Nanobody substitutions against a Phenylobacterium thermonuclease family protein

The site on this thermonuclease family protein from Phenylobacterium sp. posed a mixed chemical problem. Acidic side chains, which are costly to strip of water, lay beside hydrophobic helix surface and aromatic loop residues, and a nanobody had to accommodate them all. Every structure and binding effect here was computed rather than measured, and may be mistaken.

Target sequence: MLSYKPALPGVIAAITLVGCSRGSPLFMDVPAARAPQVLVLDPDALVIDGRHVRLSNAAAPHLAPHANCWGEALAARQVRQNVQGLVAEAREVTVTPTGGTDEDNRILARVSVDGVDLGQTLLDDGLAVAPGEPRFDWCGPLGANIARVPRVSALTRSGG

Starting nanobody: QVQLVESGGGLVQAGGSLRLSCAASGRTFSLIITGWFRQAPGKEREIVGAITNARGKTYYADSVRGRVTISRDYAQNTVYLQMNSLKPEDTAVYYCAATDKLGGIRRFTPETASYWGQGTQVTVSS

The two are predicted to dock like this:
């Protein structure tokens, strides 16, 4: 008996025919196409429809100036850029609070992007560490490789 | 832009072992997942396994679990596929592939991989 039709099809069809008139309500937003308002501040911290959220299940590397090395800062920037790309294409973003706030008063929560947990995605791709996992040294093998590559600007300055 | 170059393919007897290499060059710091696919004659390309760039987490297809190991040399930007206890059904062209997109391990498919090597033939004789 769960018929999901809040408006009768025949009535909607009749209104649609009349809706070609002036001041038509036919220009209403399409509900399924309305994107959530998401801003990605840190790789694991977002503002979603005005709510400041920290992922409760995944801790990403830190952006500068809180990164411990250039490798961590670059990894953090990569993660944030990828999260920005994911949420920009999202049709739905859901926040499920898990209790409490972090030290910056962000809501600790699970965040789902089109039905897929964002924190778990970061963990699965090796871009974050879960609570209770041993700390990961973002400045280890990956950071060492990045730090060895000289910056182009540093190489060109000596020609001065 | 990233280039991937496979090496180490060849002919091996059943029960033998082989190690494939995938050397990456270019903007390799942008990669999230690197892994291996294979394609036997008349079959679709299938995943063999993958490794995450940042933390080195490994994932394997059920068909090869327990017989292969993926590892990484960060200094050489090289990913290895060690295959043991090889069977004739492992005969295929093996491809190195990589992605620079988030959600990569869950969607690491021929359609979503960003970069591909040329492929290397592995032939396992009876």
């Amino acid at each position: 008996m769960l018929s999901y039709k809040p408006a009768l099809p025949g009535v909607i069809a009749a209104i649609t025919l009349v809706g070609c008139s002036r001041g038509s309500p036919l220009f209403m937003d399409v509900p399924a196409a309305r994107a959530p308002q998401v801003l990605v501040l840190d790789p694991d911290a977002l503002v979603i429809d005005g709510r400041h959220v920290r992922l409760s299940n995944a801790a990403a590397p830190h952006l500068a100036p809180h990164a411990n090395c250039w490798g961590e800062a670059l990894a953090a920037r990569q993660v944030r850029q990828n999260v920005q790309g994911l949420v920009a294409e999202a049709r739905e973003v859901t926040v499920t609070p898990t209790g409490g706030t972090d030290e910056d008063n962000r809501i600790l929560a699970r965040v789902s992007v089109d039905g897929v947990d964002l924190g778990q995605t970061l963990l699965d791709d090796g871009l974050a560490v879960a609570p209770g996992e041993p700390r990961f040294d973002w400045c280890g093998p990956l950071g060492a490789n990045i730090a060895r590559v000289p910056r182009v600007s540093a190489l060109t300055r000596s020609g001065g | 832009q990233v280039q991937l170059v496979e090496s180490g393919g060849g002919l091996v007897q059943a029960g033998g072992s082989l190690r494939l290499s995938c050397a990456a060059s270019g903007r390799t710091f942008s990669l999230i997942i690197t892994g291996w696919f294979r394609q036997a004659p008349g079959k679709e390309r299938e995943i063999v396994g993958a490794i995450t760039n940042a933390r080195g987490k490994t994932y394997y297809a059920d068909s090869v679990r327990g017989r292969v190991t993926i590892s990484r040399d960060y200094a050489q930007n090289t990913v290895y596929l060690q295959m043991n206890s090889l069977k004739p059904e492992d005969t295929a062209v093996y491809y190195c592939a990589a992605t620079d997109k988030l959600g990569g391990i869950r969607r690491f498919t021929p359609e979503t991989a960003s970069y591909w090597g040329q492929g290397t033939q592995v032939t396992v004789s009876s």

Numbering is sequential along each chain, with no antibody scheme. Substitutions were all in the binder, each mutant being built on and compared with the running best, initially the starting nanobody.

Mutant 1. I32→K replaced a CDR1 residue resting against target D125 and L127. With it installed, the binder was predicted to be far inferior. No reliable binding arrangement emerged. Despite the nearby acid, lysine probably suited this partly hydrophobic spot poorly.

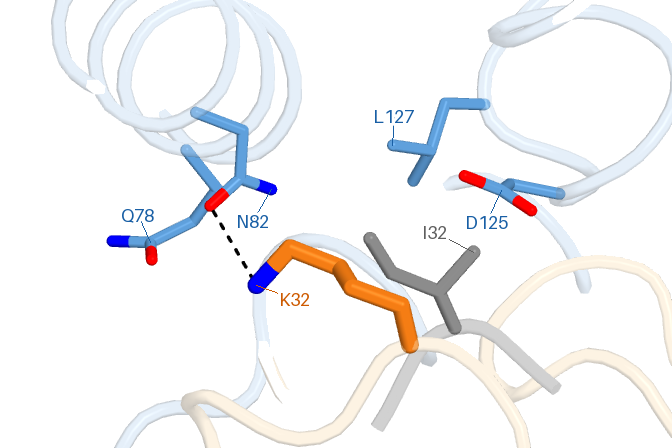
I32→K near target Q78, N82, D125 and L127, with the old side chain gray, the new one orange and target residues blue. In every panel, a dashed line is a polar contact in that particular model; the description keeps to bonds found in a majority of the models.

Mutant 2. L102→N and G104→D altered CDR3, where leucine lay against target N82, V83, T121 and L122, and the glycine backbone hydrogen-bonded to D125. For predicted binding, the pair was severely detrimental. The complex could not be modelled confidently. Lost hydrophobic contact and repulsion between acids were both plausible causes.

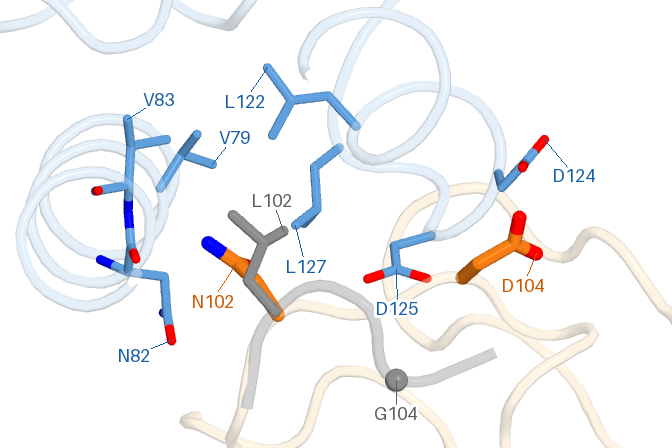
L102→N and G104→D overlaid on the earlier pose, near target V83, L122, D124 and D125.

Mutant 3. G56→D and K57→R changed CDR2, where glycine had no steady contact and lysine hydrogen-bonded to the target's L123 backbone. Swapped into the running best, they boosted predicted binding and were carried forward. R57 kept that bond and also leaned on L123, while D56 grazed L142. Binder L102 gained contact with D125, and binder Y59 lost its bond to the D124 backbone. Arginine's broader surface may have helped, but neither substitution was tested alone.

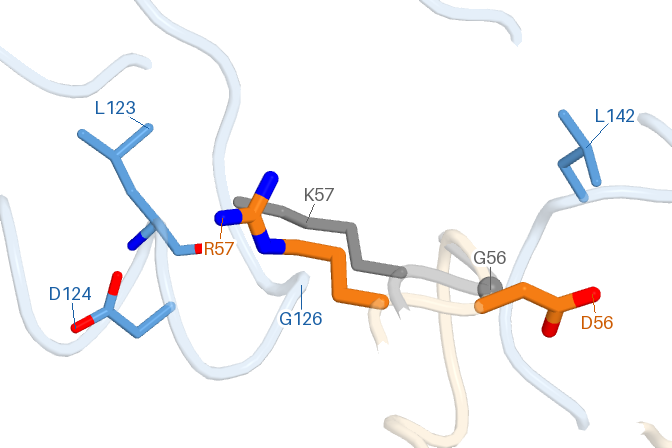
G56→D and K57→R beside target L123, D124, G126 and L142.

Mutant 4. T52→V replaced a CDR2 threonine lying against target D125. Introduced into the running best, it produced a loss in computed binding. Valine still touched D125 and binder L102 reached L86, but hydrogen bonds from binder R55 to A128 and binder L102 to N82 disappeared. Since the side chains are similarly sized, the hydroxyl may have helped position the loop.

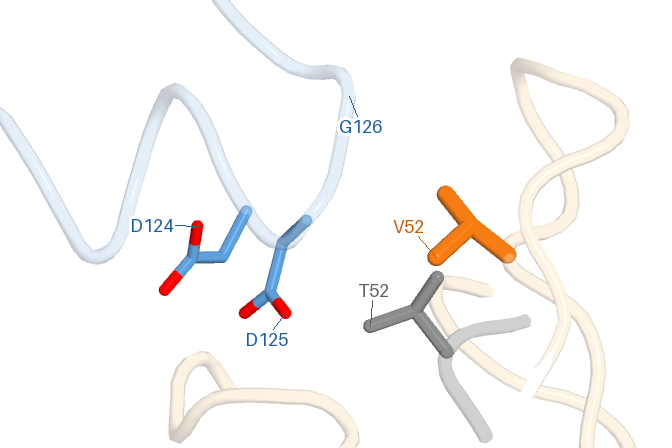
T52→V beside target D124, D125 and G126.

Mutant 5. L102→V and G104→H changed the leucine contacting target N82, V83, T121, L122 and D125, and the glycine bonded to D125. Predicted binding deteriorated sharply. No dependable pose was found. Valine may have been too short, histidine too bulky, or both.

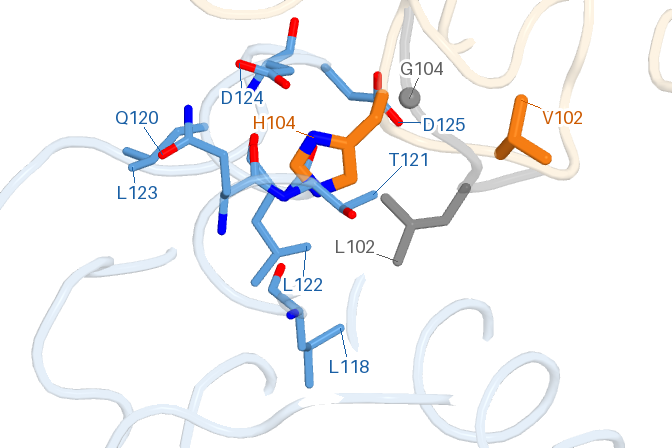
L102→V and G104→H overlaid on the earlier pose, near target T121, L122, D124 and D125.

Mutant 6. K101→E and I105→V altered CDR3, where lysine brushed target N82, and isoleucine touched D124 and bonded to D125 through its backbone. With both installed, the binder was expected to be much weaker. Its placement became uncertain. Charge reversal near an acidic surface or reduced packing could have been responsible.

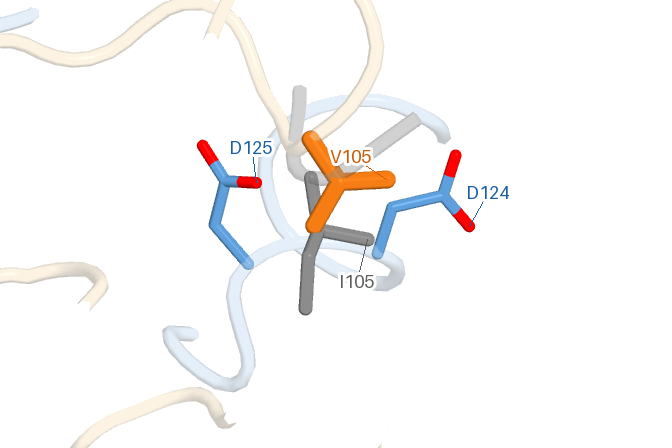
I105→V overlaid on the earlier pose, beside target D124 and D125.

Mutant 7. L102→N alone replaced the leucine nestled among target N82, V83, T121, L122 and D125. As far as modelled binding went, it was strongly detrimental. The binder adopted a different pose, with N102 against V129. A polar amide apparently could not replace the hydrophobic anchor, which could by itself explain mutant 2.

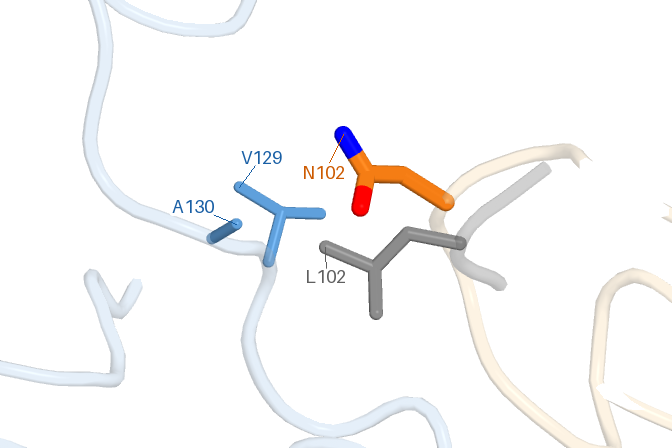
L102→N near target V129 and A130, with the old binder overlaid on the new pose.

Mutant 8. F29→H and I33→K changed CDR1, where phenylalanine rested on target Q78 and isoleucine only skimmed D125. Together they strengthened predicted binding and entered the running best. K33 lay against D125 and formed a salt bridge with it, H29 lightly touched Q78, N145 and I146, and binder R57 gained contact with G126. The charge pairing was a likely contributor, though its effect was not isolated.

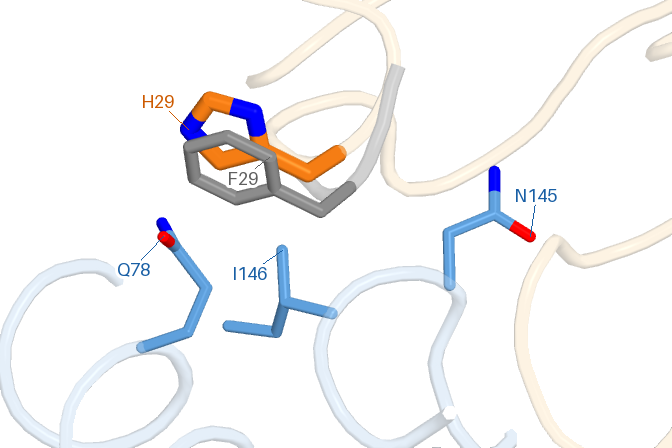
F29→H near target Q78, N145 and I146.

Mutant 9. N53→D replaced a CDR2 residue in glancing contact with target L142 through N145. It produced no net change in predicted binding and was not kept. D53 hydrogen-bonded to N145, a gain perhaps offset by the cost of desolvating a charge.

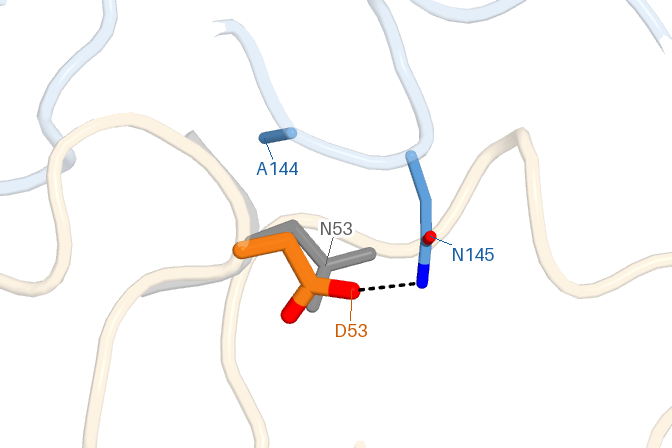
N53→D beside target A144 and N145.

Mutant 10. R106→K replaced the CDR3 arginine salt-bridged to target D124. Computed binding remained comparable, and the running best kept arginine. Lysine made no lasting contact, suggesting that this bridge contributed little.

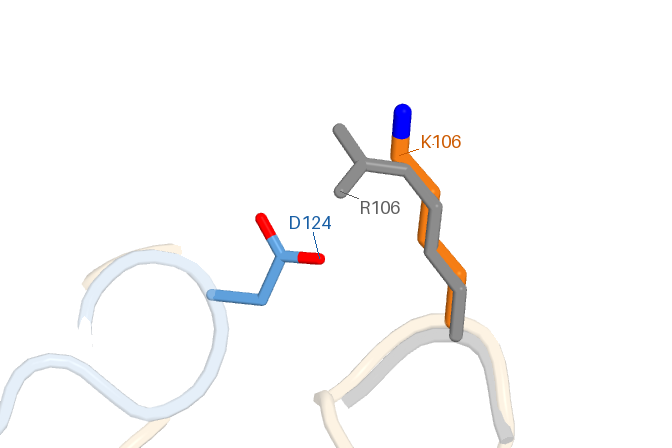
R106→K beside target D124.

Mutant 11. I32→L and G104→R changed the isoleucine touching target N82, D125 and L127, and the glycine bonded to D125. With these installed, the binder was predicted to be markedly inferior. No convincing complex was obtained. Crowding by arginine may have outweighed its attraction to the acids, although leucine's different shape could also have mattered.

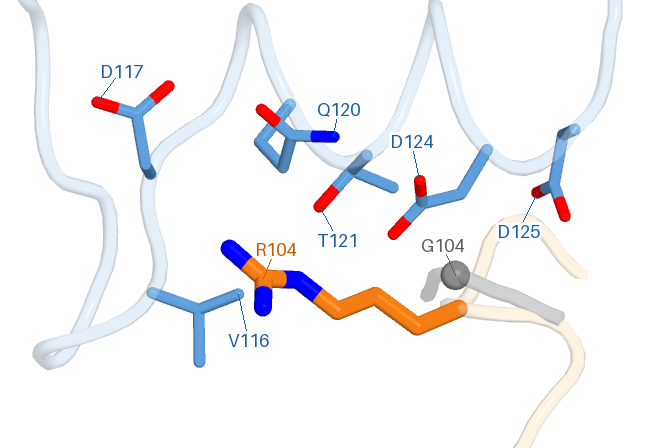
G104→R near target V116, Q120, T121, D124 and D125.

Mutant 12. I32→Q and G104→S revisited the same positions, with isoleucine against target N82, D125 and L127 and glycine bonded to D125. For expected binding, the pair was highly detrimental. The modelled placement was unreliable. Glutamine may have disrupted hydrophobic packing, or even serine may have been too large for the turn.

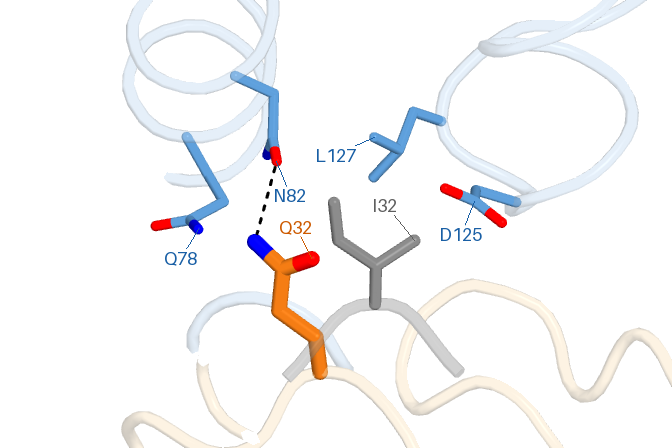
I32→Q near target Q78, N82, D125 and L127.

Mutant 13. L102→P and R107→K altered CDR3, where leucine contacted target N82, V83, L86, T121, L122 and D125, and arginine lay on V116. They greatly impaired predicted binding. Proline retained only N82 and L86, and lysine scarcely reached V116. Binder A54 and Y74 gained contacts, but I32, K33 and R57 lost some. Proline plausibly underfilled the patch and distorted the loop, though lysine may have shared responsibility.

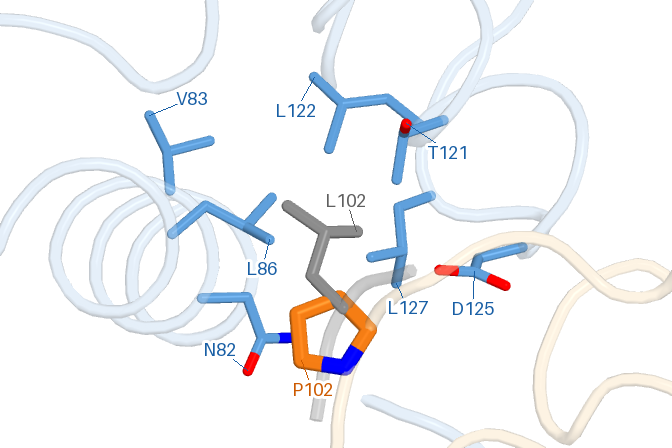
L102→P among target N82, V83, L86, T121 and L122.

Mutant 14. L102→I replaced the same leucine, lying on target N82, V83, L86, T121, L122 and D125. It produced a gain in predicted binding and was carried forward. Isoleucine kept N82, V83, T121 and L122. Its backbone and that of binder D100 hydrogen-bonded to N82, and binder I32 reached Q78. Branching nearer the backbone may have seated the loop better while preserving hydrophobic bulk.

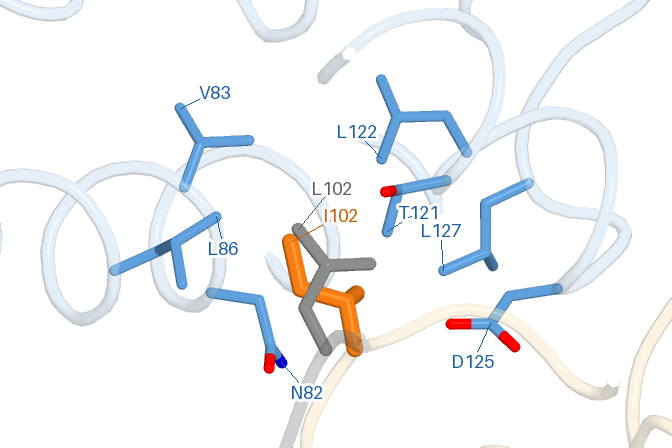
L102→I among target N82, V83, L86, T121 and L122.

Mutant 15. I102→L and G104→M changed the isoleucine on target N82, V83, T121 and L122, and the glycine bonded to D125. Modelled binding deteriorated greatly. M104 touched V116, Q120 and D124 but lacked the D125 bond, while L102 lacked the N82 bond. Binder S30 and I32 lost Q78, and K33 stopped resting on D125, despite new contacts elsewhere. Because leucine had served in earlier running bests, methionine probably caused most of the loss.

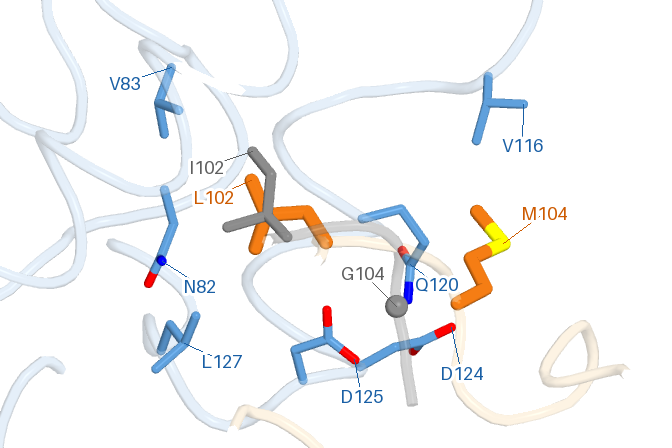
I102→L and G104→M near target N82, V83, V116, Q120, D124 and D125.

Mutant 16. R55→S and G103→A altered CDR2 and CDR3. Arginine lay against target G126, V129, F136 and W138, bonded to the A128 backbone and paired with E133, while the glycine backbone bonded to D125. With both installed, the binder was predicted to be far weaker. The pose shifted, and serine merely brushed G126 and L142. A103 kept its bond, but CDR1 lost contacts with Q78 and D125. Losing arginine's network was the likelier cause, though alanine was not tested separately.

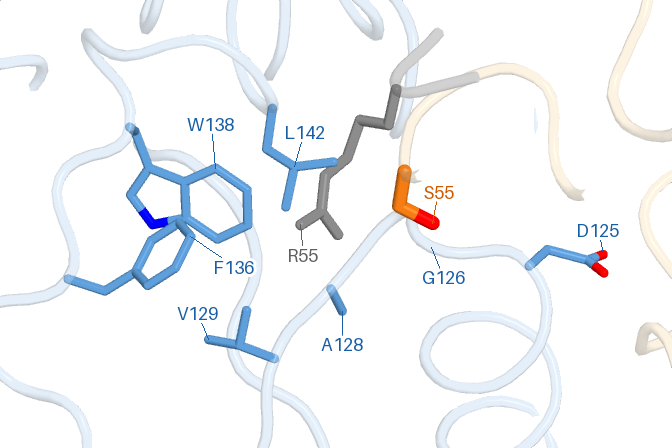
R55→S near target G126, A128, V129, F136, W138 and L142.

The best design overall was mutant 14, carrying F29→H, I33→K, G56→D, K57→R and L102→I. It had a confidently modelled interface and was predicted to bind far better than the starting nanobody.

Final nanobody: QVQLVESGGGLVQAGGSLRLSCAASGRTHSLIKTGWFRQAPGKEREIVGAITNARDRTYYADSVRGRVTISRDYAQNTVYLQMNSLKPEDTAVYYCAATDKIGGIRRFTPETASYWGQGTQVTVSS

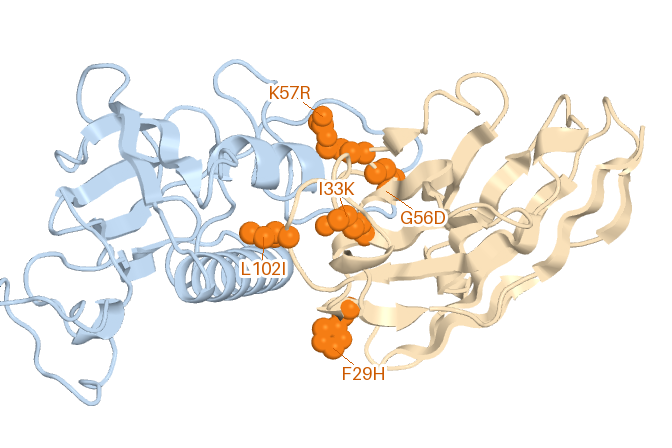
The final complex, with the target pale blue, the binder pale orange and side chains differing from the start as orange spheres.

The predictions favored surrounding target D125 with the binder's G103, G104 and I105 backbone, a threonine at 52 and, less certainly, a lysine at 33. At binder position 102, they favored a full-sized aliphatic side chain against target V83 and L122, with isoleucine ahead of leucine. They also supported keeping binder I32 against L127, R55 across the target's aromatic residues and E133, and R57 at the L123 backbone. Binder positions 53 and 106 tolerated conservative substitutions.

The predictions argued against lysine at binder 32, valine at 52 and asparagine at 102. Any side chain at 104 looked risky, although every such substitution came paired with another. Overall, they favored hydrophobic fit and precise backbone bonding, with positive charge placed selectively around the target's acids.